Scientist: The target is the nitrite reductase small subunit NirD from Actinomycetota, possibly just one domain of it.

Target sequence: MIEVCAVDDVPLGEGRAATVAQRRIAIFHADSGWYALEDGCPHLGGPLSDGILADHCVVCPLHDRRFDLASGEALTDGEGVTAHRVEVRGDRVCVELAPARALASAA

Starting nanobody, numbered sequentially along the chain: QVQLVESGGGLVQAGGSLRLSCAASGLSDDISLMGWFRQAPGKEREFVAAIDSFGSTDYADSVKGRFTISRDNSKNTQYLQMNSLKPEDTAVYYCAAARAFFGKSARSIDYWGQGTQVTVSS

Computed backbone of the complex, before any changes:
């Protein structure tokens, strides 16, 4: 687990980009909890960290591509993104990066 | 283990230039960023410049246009070229490395060098 930021650094309903272990990721503070995805949308490279949170997904800012926050699965057509594990420890947001192109197992 | 060794500090007159070097050893492939922070007496350690593994750079507003960060990946060395130095630049300069970078906070830094003194006389 790598500590990335404080919980207060990502307001509820928002996402933020970070560079962790040489990878660009998006960290999201959703109503249901904390999530992290690889930041680039597969089709157009738009940063998912700028996307709109809607229920259990993030909507790509460039097109209406939708990705599940927990799994990174594409909810529209096309390729999904890698999802990373997030754990809040005290007031700190920590991330464990998944291997590239591997699917993280959902609990 | 990661070790960061600074060099190139010293005394310089205002308007002069210095080039700082930071030689790194033991870097793991999860280091995403290297950079410089500085601390003047009685002040908090503040961000100066950073360069990530993709070559993207960032600077504190107070040094933009005067300082340039660069790195030589083949030597695991980063450089801070400091031009048009002012007395306000007087500080201990610390090399820094991080696995995760979020904001310009010193709290993001995993490894620090020992620091090198830069003194700019008027």
């Amino acid at each position: 687990m790598i500590e990335v930021c404080a919980v207060d650094d990502v307001p509820l309903g928002e996402g933020r980009a970070a560079t962790v272990a040489q990878r660009r990721i998006a960290i999201f503070h959703a109503d249901s909890g904390w999530y992290a995805l690889e930041d680039g949308c597969p089709h157009l490279g738009g940063p998912l960290s700028d996307g709109i949170l809607a229920d259990h997904c993030v909507v790509c800012p460039l097109h209406d591509r939708r990705f599940d926050l927990a799994s990174g699965e594409a909810l529209t057509d096309g390729e999904g993104v890698t999802a990373h594990r997030v754990e809040v420890r005290g007031d700190r947001v920590c991330v464990e990066l998944a291997p590239a192109r591997a699917l993280a197992s959902a609990a | 283990q990661v070790q960061l060794v600074e060099s190139g500090g010293g005394l310089v007159q205002a308007g002069g230039s210095l080039r700082l070097s930071c030689a790194a050893s033991g870097l793991s492939d999860d280091i995403s960023l290297m950079g410089w922070f500085r601390q003047a007496p009685g002040k908090e350690r503040e961000f100066v410049a950073a360069i990530d593994s993709f070559g993207s750079t960032d600077y504190a507003d107070s040094v933009k246009g005067r300082f340039t960060i660069s790195r030589d990946n083949s030597k695991n060395t980063q450089y801070l070229q400091m031009n048009s130095l002012k007395p306000e630049d007087t500080a201990v300069y610390y090399c820094a490395a991080a696995r995760a970078f979020f904001g310009k906070s010193a709290r993001s830094i995993d490894y620090w060098g020992q620091g090198t003194q830069v003194t700019v006389s008027s």

Colleague: All structures and binding outcomes here are computational estimates, and none has been measured.

Scientist: The first mutant puts phenylalanine in place of the binder's Asp30 in CDR1 and arginine in place of Phe54 in CDR2. The parent sequence has no reliable pose, so their contacts are unknown. Does the binder become less sticky?

Colleague: No, it is predicted to be about equally sticky. Phe30 rests against target Ala21 and Arg54 only grazes target Gln22, apparently too little to help. Neither mutation is kept.

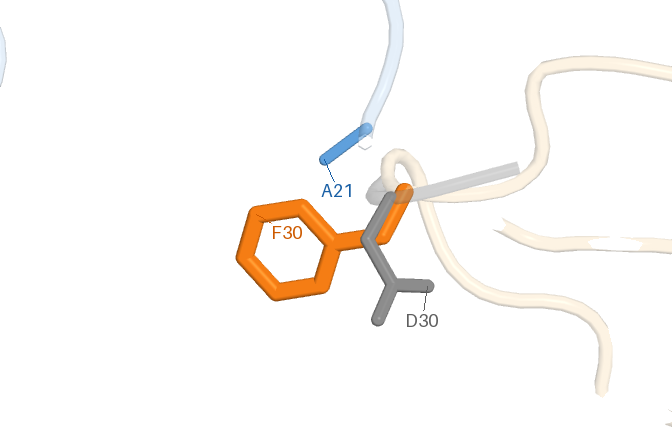
Phenylalanine in place of Asp30 near target Ala21, with the old side chain gray, the new one orange and target residues blue. The close-ups each come from a single predicted structure, whose polar contacts are dashed; the discussion ignores those that don't recur across predictions.

Scientist: Take lysine in place of Phe102 in CDR3, again with no known contacts. Does the mutant lose or gain affinity?

Colleague: It loses predicted affinity and is dropped. Its pose is also uncertain, so contacts cannot explain the loss, though an oily ring may suit this position better than a charge.

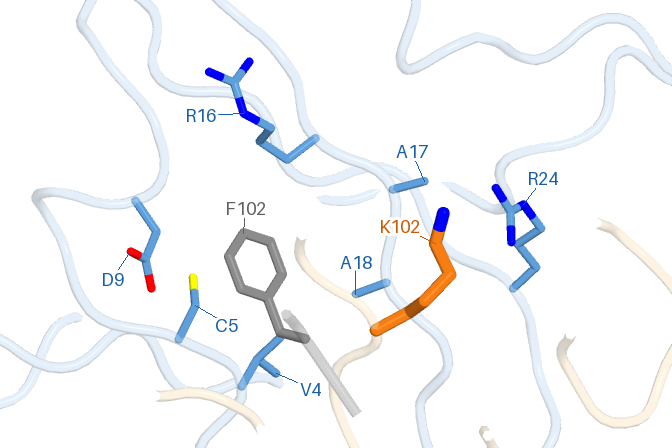
Lysine in place of Phe102, with target Val4, Cys5, Asp9, Arg16 and Ala18.

Scientist: Would proline in place of Phe101 and tyrosine in place of Phe102, both without established partners, make a stronger or weaker candidate?

Colleague: Weaker, the predictions suggest, so both phenylalanines stay. No dependable pose emerges. Proline removes a backbone hydrogen-bond donor and tyrosine adds a polar hydroxyl, and either could be responsible.

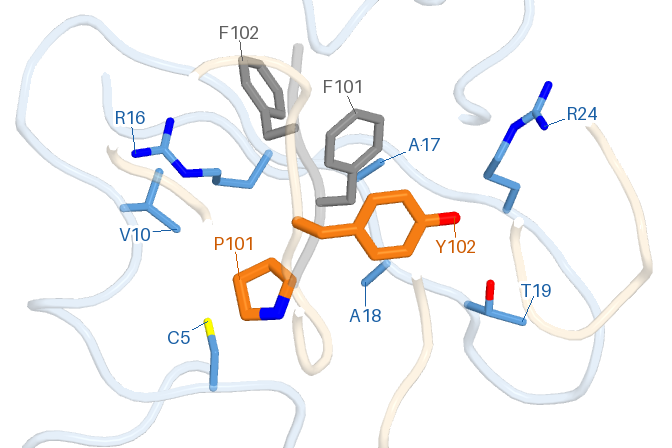
Proline in place of Phe101 and tyrosine in place of Phe102, with the old binder overlaid on the new pose near target Arg16, Ala18 and Thr19.

Scientist: Tell me if asparagine in place of Asp29 and threonine in place of Ser53 compromise binding. Neither old residue has a known contact.

Colleague: No, predicted binding is about the same. The pose remains unresolved, leaving no contacts to interpret, and the parent sequence stands.

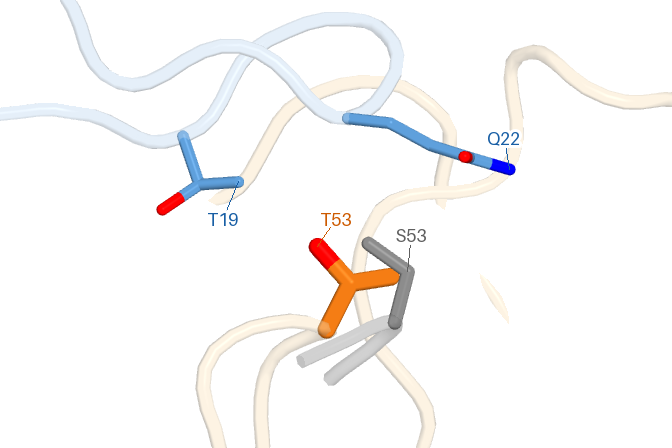
Threonine in place of Ser53, with target Thr19 and Gln22.

Scientist: What about serine in place of Asp29 and valine in place of Ala100, whose contacts are likewise unknown? Do they improve or worsen binding?

Colleague: They improve it in the model, and both are carried forward. Ser29 makes a backbone hydrogen bond to Gln22 in a target loop, while Val100 packs against Val4 and Val20 on the target's strands. Valine plausibly fills that hydrophobic patch better than alanine, but the two mutations share the credit.

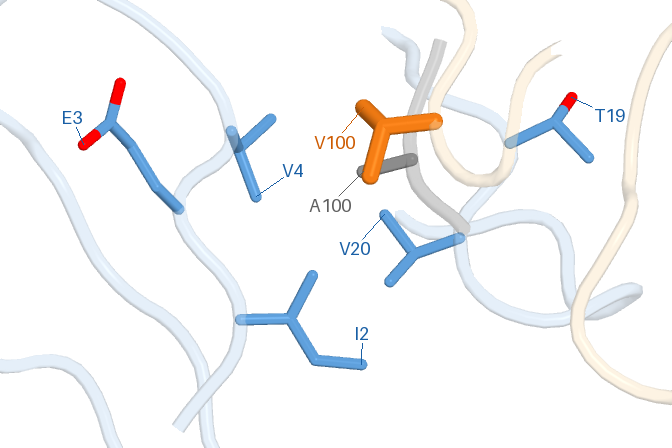
Valine in place of Ala100, with target Ile2, Val4 and Val20.

Scientist: The binder's Ser53 now lies against target Gln22, while Ala98 has no consistent contact. Do threonine in place of Ser53 and glycine in place of Ala98 reduce the binder's hold?

Colleague: No, the computed hold becomes firmer, and both join the parent sequence. Thr53 still meets Gln22, and Gly98 makes no lasting contact. An extra methyl or a more flexible CDR3 base might help, but the contacts don't settle which.

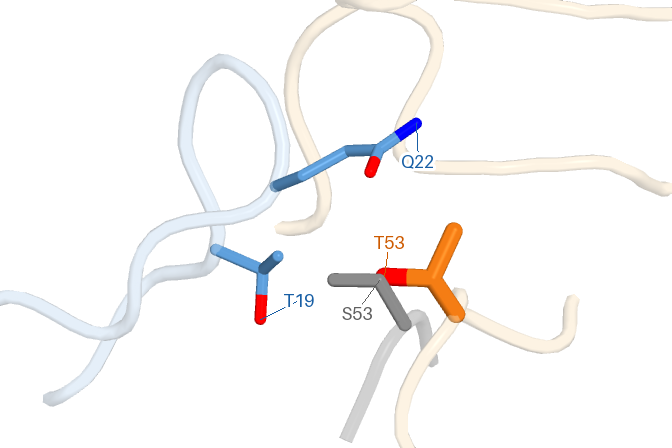
Threonine in place of Ser53, beside target Thr19 and Gln22.

Scientist: Asp52 in CDR2 packs against and hydrogen-bonds to target Thr19, and forms a salt bridge with target Arg24. With glutamate in place of Asp52, is the binder less sticky?

Colleague: No, about equally sticky by prediction, and aspartate stays. Glu52 keeps the salt bridge but loses the Thr19 contacts, suggesting that charge matters more here than exact length.

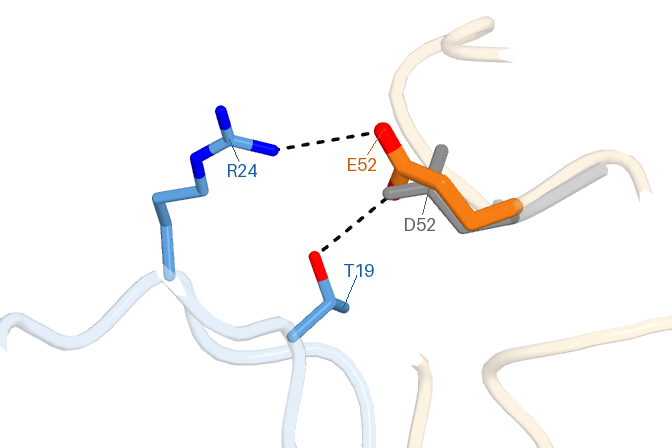
Glutamate in place of Asp52, with target Thr19 and Arg24.

Scientist: Arg99 in CDR3 shares a backbone-to-backbone hydrogen bond with target Ala21. Does valine in place of Arg99 lose or gain affinity?

Colleague: It gains predicted affinity and is kept. The backbone bond survives, and Val99 also packs against Ala21. A compact, branched hydrophobic group probably fits that small nonpolar surface better than a long charged one.

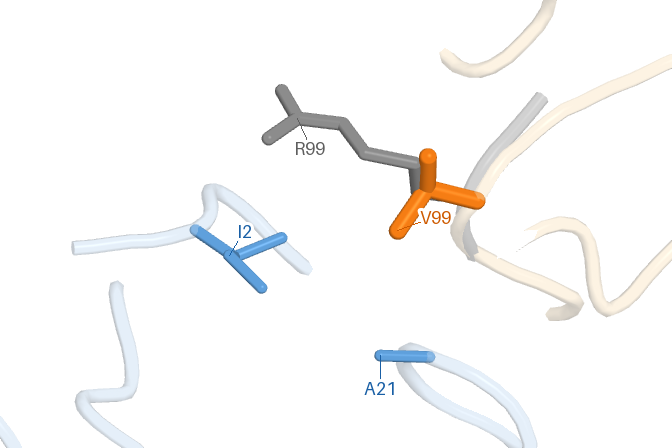
Valine in place of Arg99, with target Ile2 and Ala21.

Scientist: Given that packing and backbone bond to Ala21, would alanine in place of Val99 be stronger or weaker?

Colleague: Weaker, as modelled, so valine stays. Ala99 retains the bond but loses the packing, which supports the idea that valine's bulk is useful. A new salt bridge between the binder's Arg107 and target Asp9 apparently doesn't compensate.

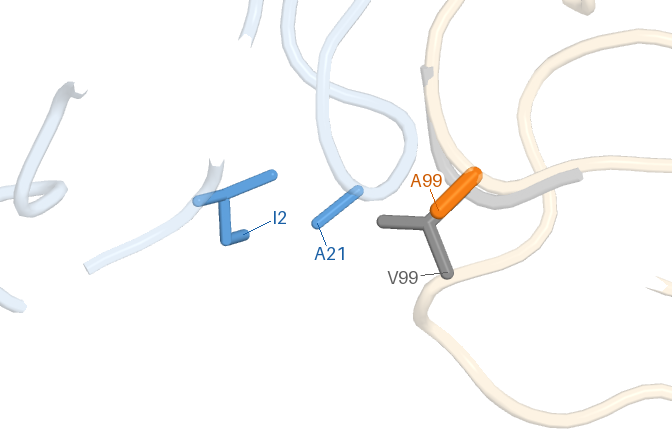
Alanine in place of Val99, with target Ile2 and Ala21.

Scientist: Asp58 in CDR2 has no regular partner on the target. Tell me if asparagine in place of Asp58 compromises binding.

Colleague: It doesn't; it strengthens predicted binding and enters the parent sequence. Asn58 has no regular partner either. Elsewhere, the binder's Arg107 gains packing against target Glu3, and its Phe54 loses packing against target Arg23. Removing the charge may act indirectly, but these shifts don't clearly explain the gain.

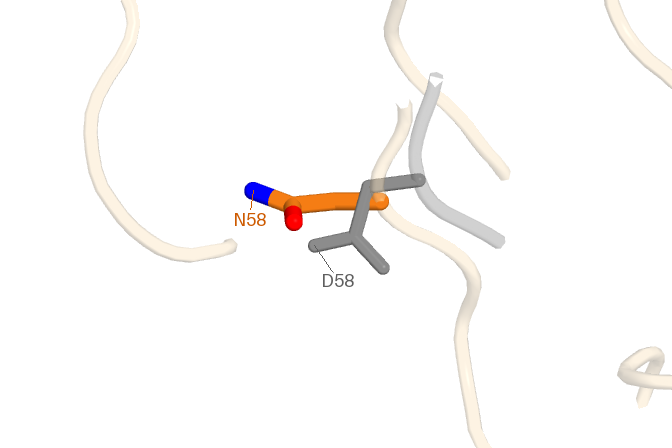
Asparagine in place of Asp58, with no target residue close enough to draw.

Scientist: The binder's Asp30 rests against target Ala21, and Asp110 in CDR3 makes no stable contact. Do serine in place of Asp30 and asparagine in place of Asp110 improve or worsen binding?

Colleague: They worsen predicted binding greatly and are discarded. Ser30 still meets Ala21 and Asn110 stays off the target, but the binder's Arg107 loses its packing against target Glu3. Either aspartate might support the loop conformations; this pair can't separate them.

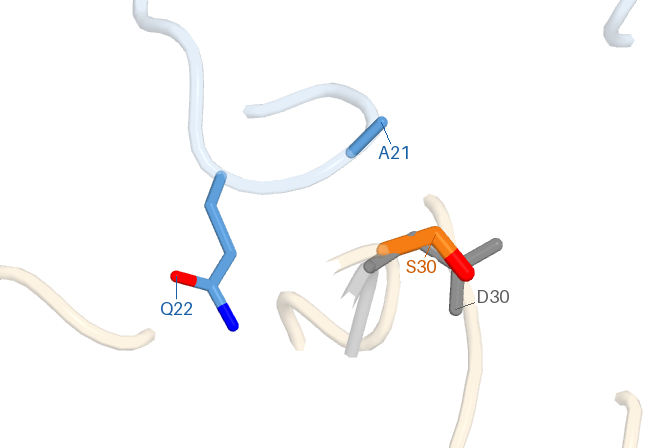
Serine in place of Asp30, with target Ala21 and Gln22.

Scientist: Leu33 in CDR1 doesn't consistently touch the target. Does phenylalanine in place of Leu33 reduce the hold?

Colleague: Yes, the modelled hold is sharply reduced, so leucine stays. Phe33 makes no steady contact either. The binder's Phe54 regains target Arg23, while Arg107 loses its packing against target Glu3. Perhaps the larger ring crowds the binder's own loops.

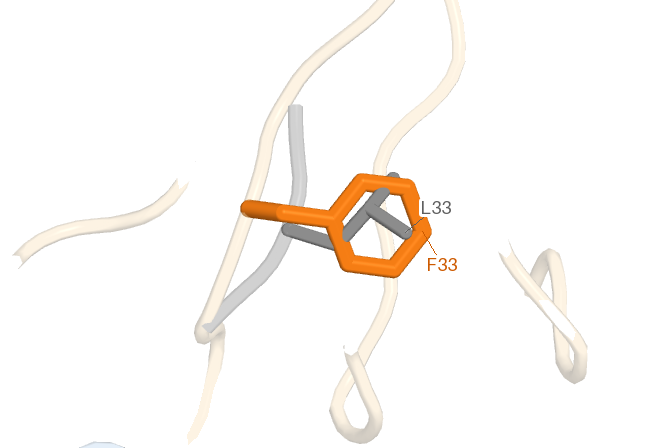
Phenylalanine in place of Leu33, with no target residue within drawing range.

Scientist: The binder's Phe54 packs against target Thr19, Gln22 and Arg24. Its Arg107 forms a salt bridge with target Glu3 and packs against both Glu3 and the like-charged Arg92. With isoleucine in place of Phe54 and tyrosine in place of Arg107, is it less sticky?

Colleague: Yes, it is predicted to be far less sticky, and neither is kept. Ile54 reaches only Arg24, Tyr107 has no lasting contact, and the binder's Ser56 loses its hydrogen bond to Arg24. Losing the broad ring, the salt bridge or both could account for it.

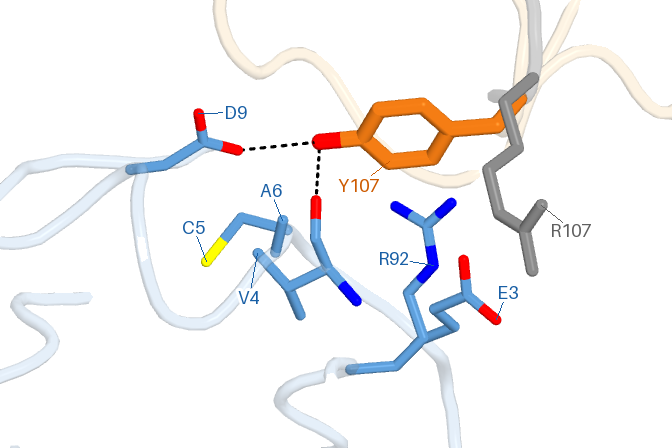
Tyrosine in place of Arg107, with target Glu3, Asp9 and Arg92.

Scientist: Back to the binder's Asp52, with its Thr19 contacts and salt bridge to target Arg24. Does asparagine in place of Asp52 lose or gain affinity?

Colleague: It loses a great deal of predicted affinity and is dropped. Asn52 still hydrogen-bonds to Thr19, but the packing there and the salt bridge vanish. So do the binder's Ser56 bond to Arg24 and Arg107 packing against target Glu3. Since glutamate is tolerated, negative charge looks like the key property.

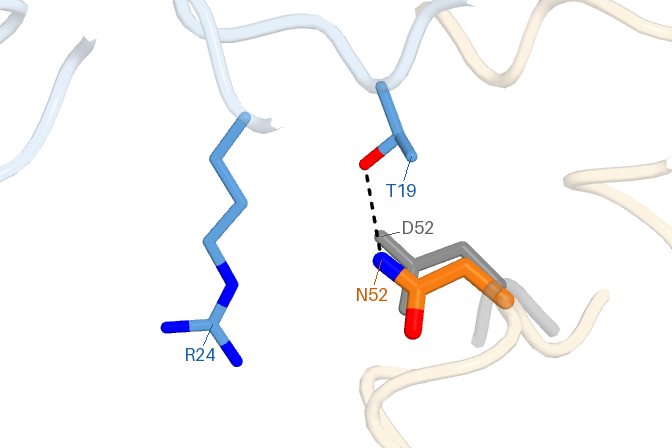
Asparagine in place of Asp52, with target Thr19 and Arg24.

Scientist: Would histidine in place of Asp30, which lies against target Ala21, make a stronger or weaker candidate?

Colleague: Much weaker, by prediction, so aspartate remains. His30 only brushes target Ala21 and Gln22, and the binder's Arg107 again loses its packing against target Glu3. Position 30 therefore seems to matter by itself in this pose, though the contacts don't show why. The earlier neutral mutant with phenylalanine here had another mutation and an unsettled parent sequence, so it says little.

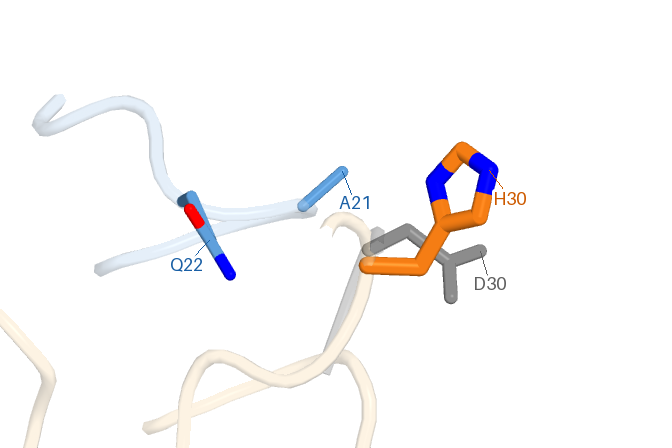
Histidine in place of Asp30, with target Ala21 and Gln22.

Scientist: The binder's Phe102 packs against target Val4, Cys5, Asp9, Arg16 and Ala18. Tell me if aspartate in place of Phe102 compromises binding.

Colleague: Yes, predicted binding is severely compromised, and the mutant, left without a trustworthy pose, is rejected. A small charged group probably cannot replace a ring in this partly hydrophobic site. That fits the setbacks with lysine and the tyrosine-containing pair.

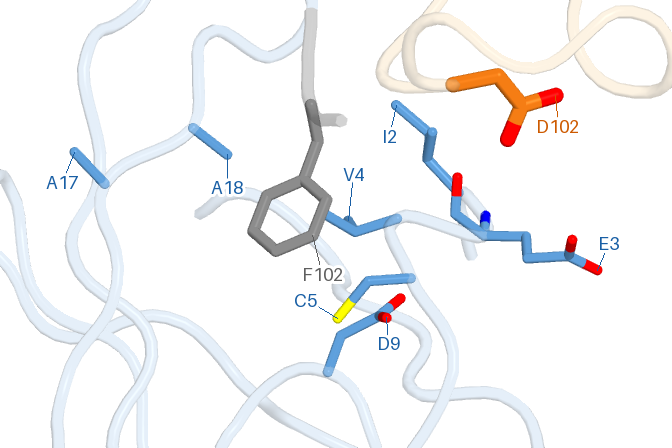
Aspartate in place of Phe102, overlaid on the parent sequence's pose near target Val4, Cys5, Asp9 and Ala18.

Scientist: Which design comes out best overall?

Colleague: The one carrying Ser29, Thr53, Asn58, Gly98, Val99 and Val100. It has a confidently modelled interface and is predicted to bind far better than the starting nanobody.

Its sequence is: QVQLVESGGGLVQAGGSLRLSCAASGLSSDISLMGWFRQAPGKEREFVAAIDTFGSTNYADSVKGRFTISRDNSKNTQYLQMNSLKPEDTAVYYCAAGVVFFGKSARSIDYWGQGTQVTVSS

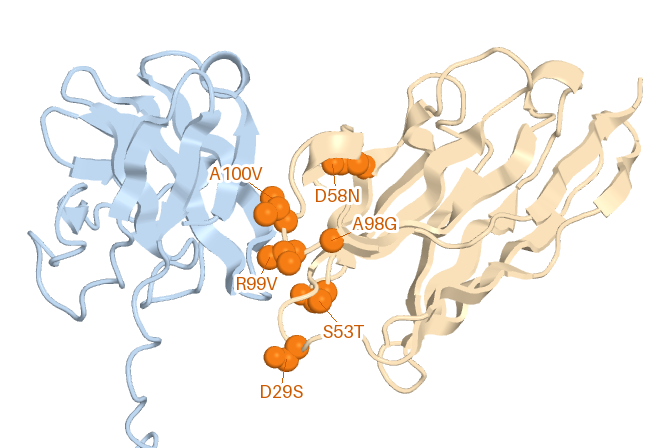
The whole final complex, with the target pale blue, the binder pale orange and side chains that differ from the start as orange spheres.

Scientist: So what does this target want from a binder?

Colleague: The predictions favor a hydrophobic CDR3 along the target's strands: Val99 against Ile2 and Ala21, Val100 against Val4 and Val20, and Phe102's ring among Val4, Cys5, Asp9, Arg16 and Ala18. Binder residues 99 and 101 add backbone hydrogen bonds to target Ala21 and Thr19.

Around that core, they favor an acid at binder position 52 facing target Arg24, supported by Ser56's hydrogen bond and probably by Phe54's ring and Arg107's salt bridge to target Glu3. In CDR1, Ser29, Ile31 and Ser32 hydrogen-bond to the target's Ala21–Gln22 loop, with Asp30 alongside.

They argue against a charge at binder position 102, a neutral amide at 52, shrinking Val99, histidine at 30 and phenylalanine at 33. Positions 33 and 58 also suggest that residues without steady target contacts still deserve care.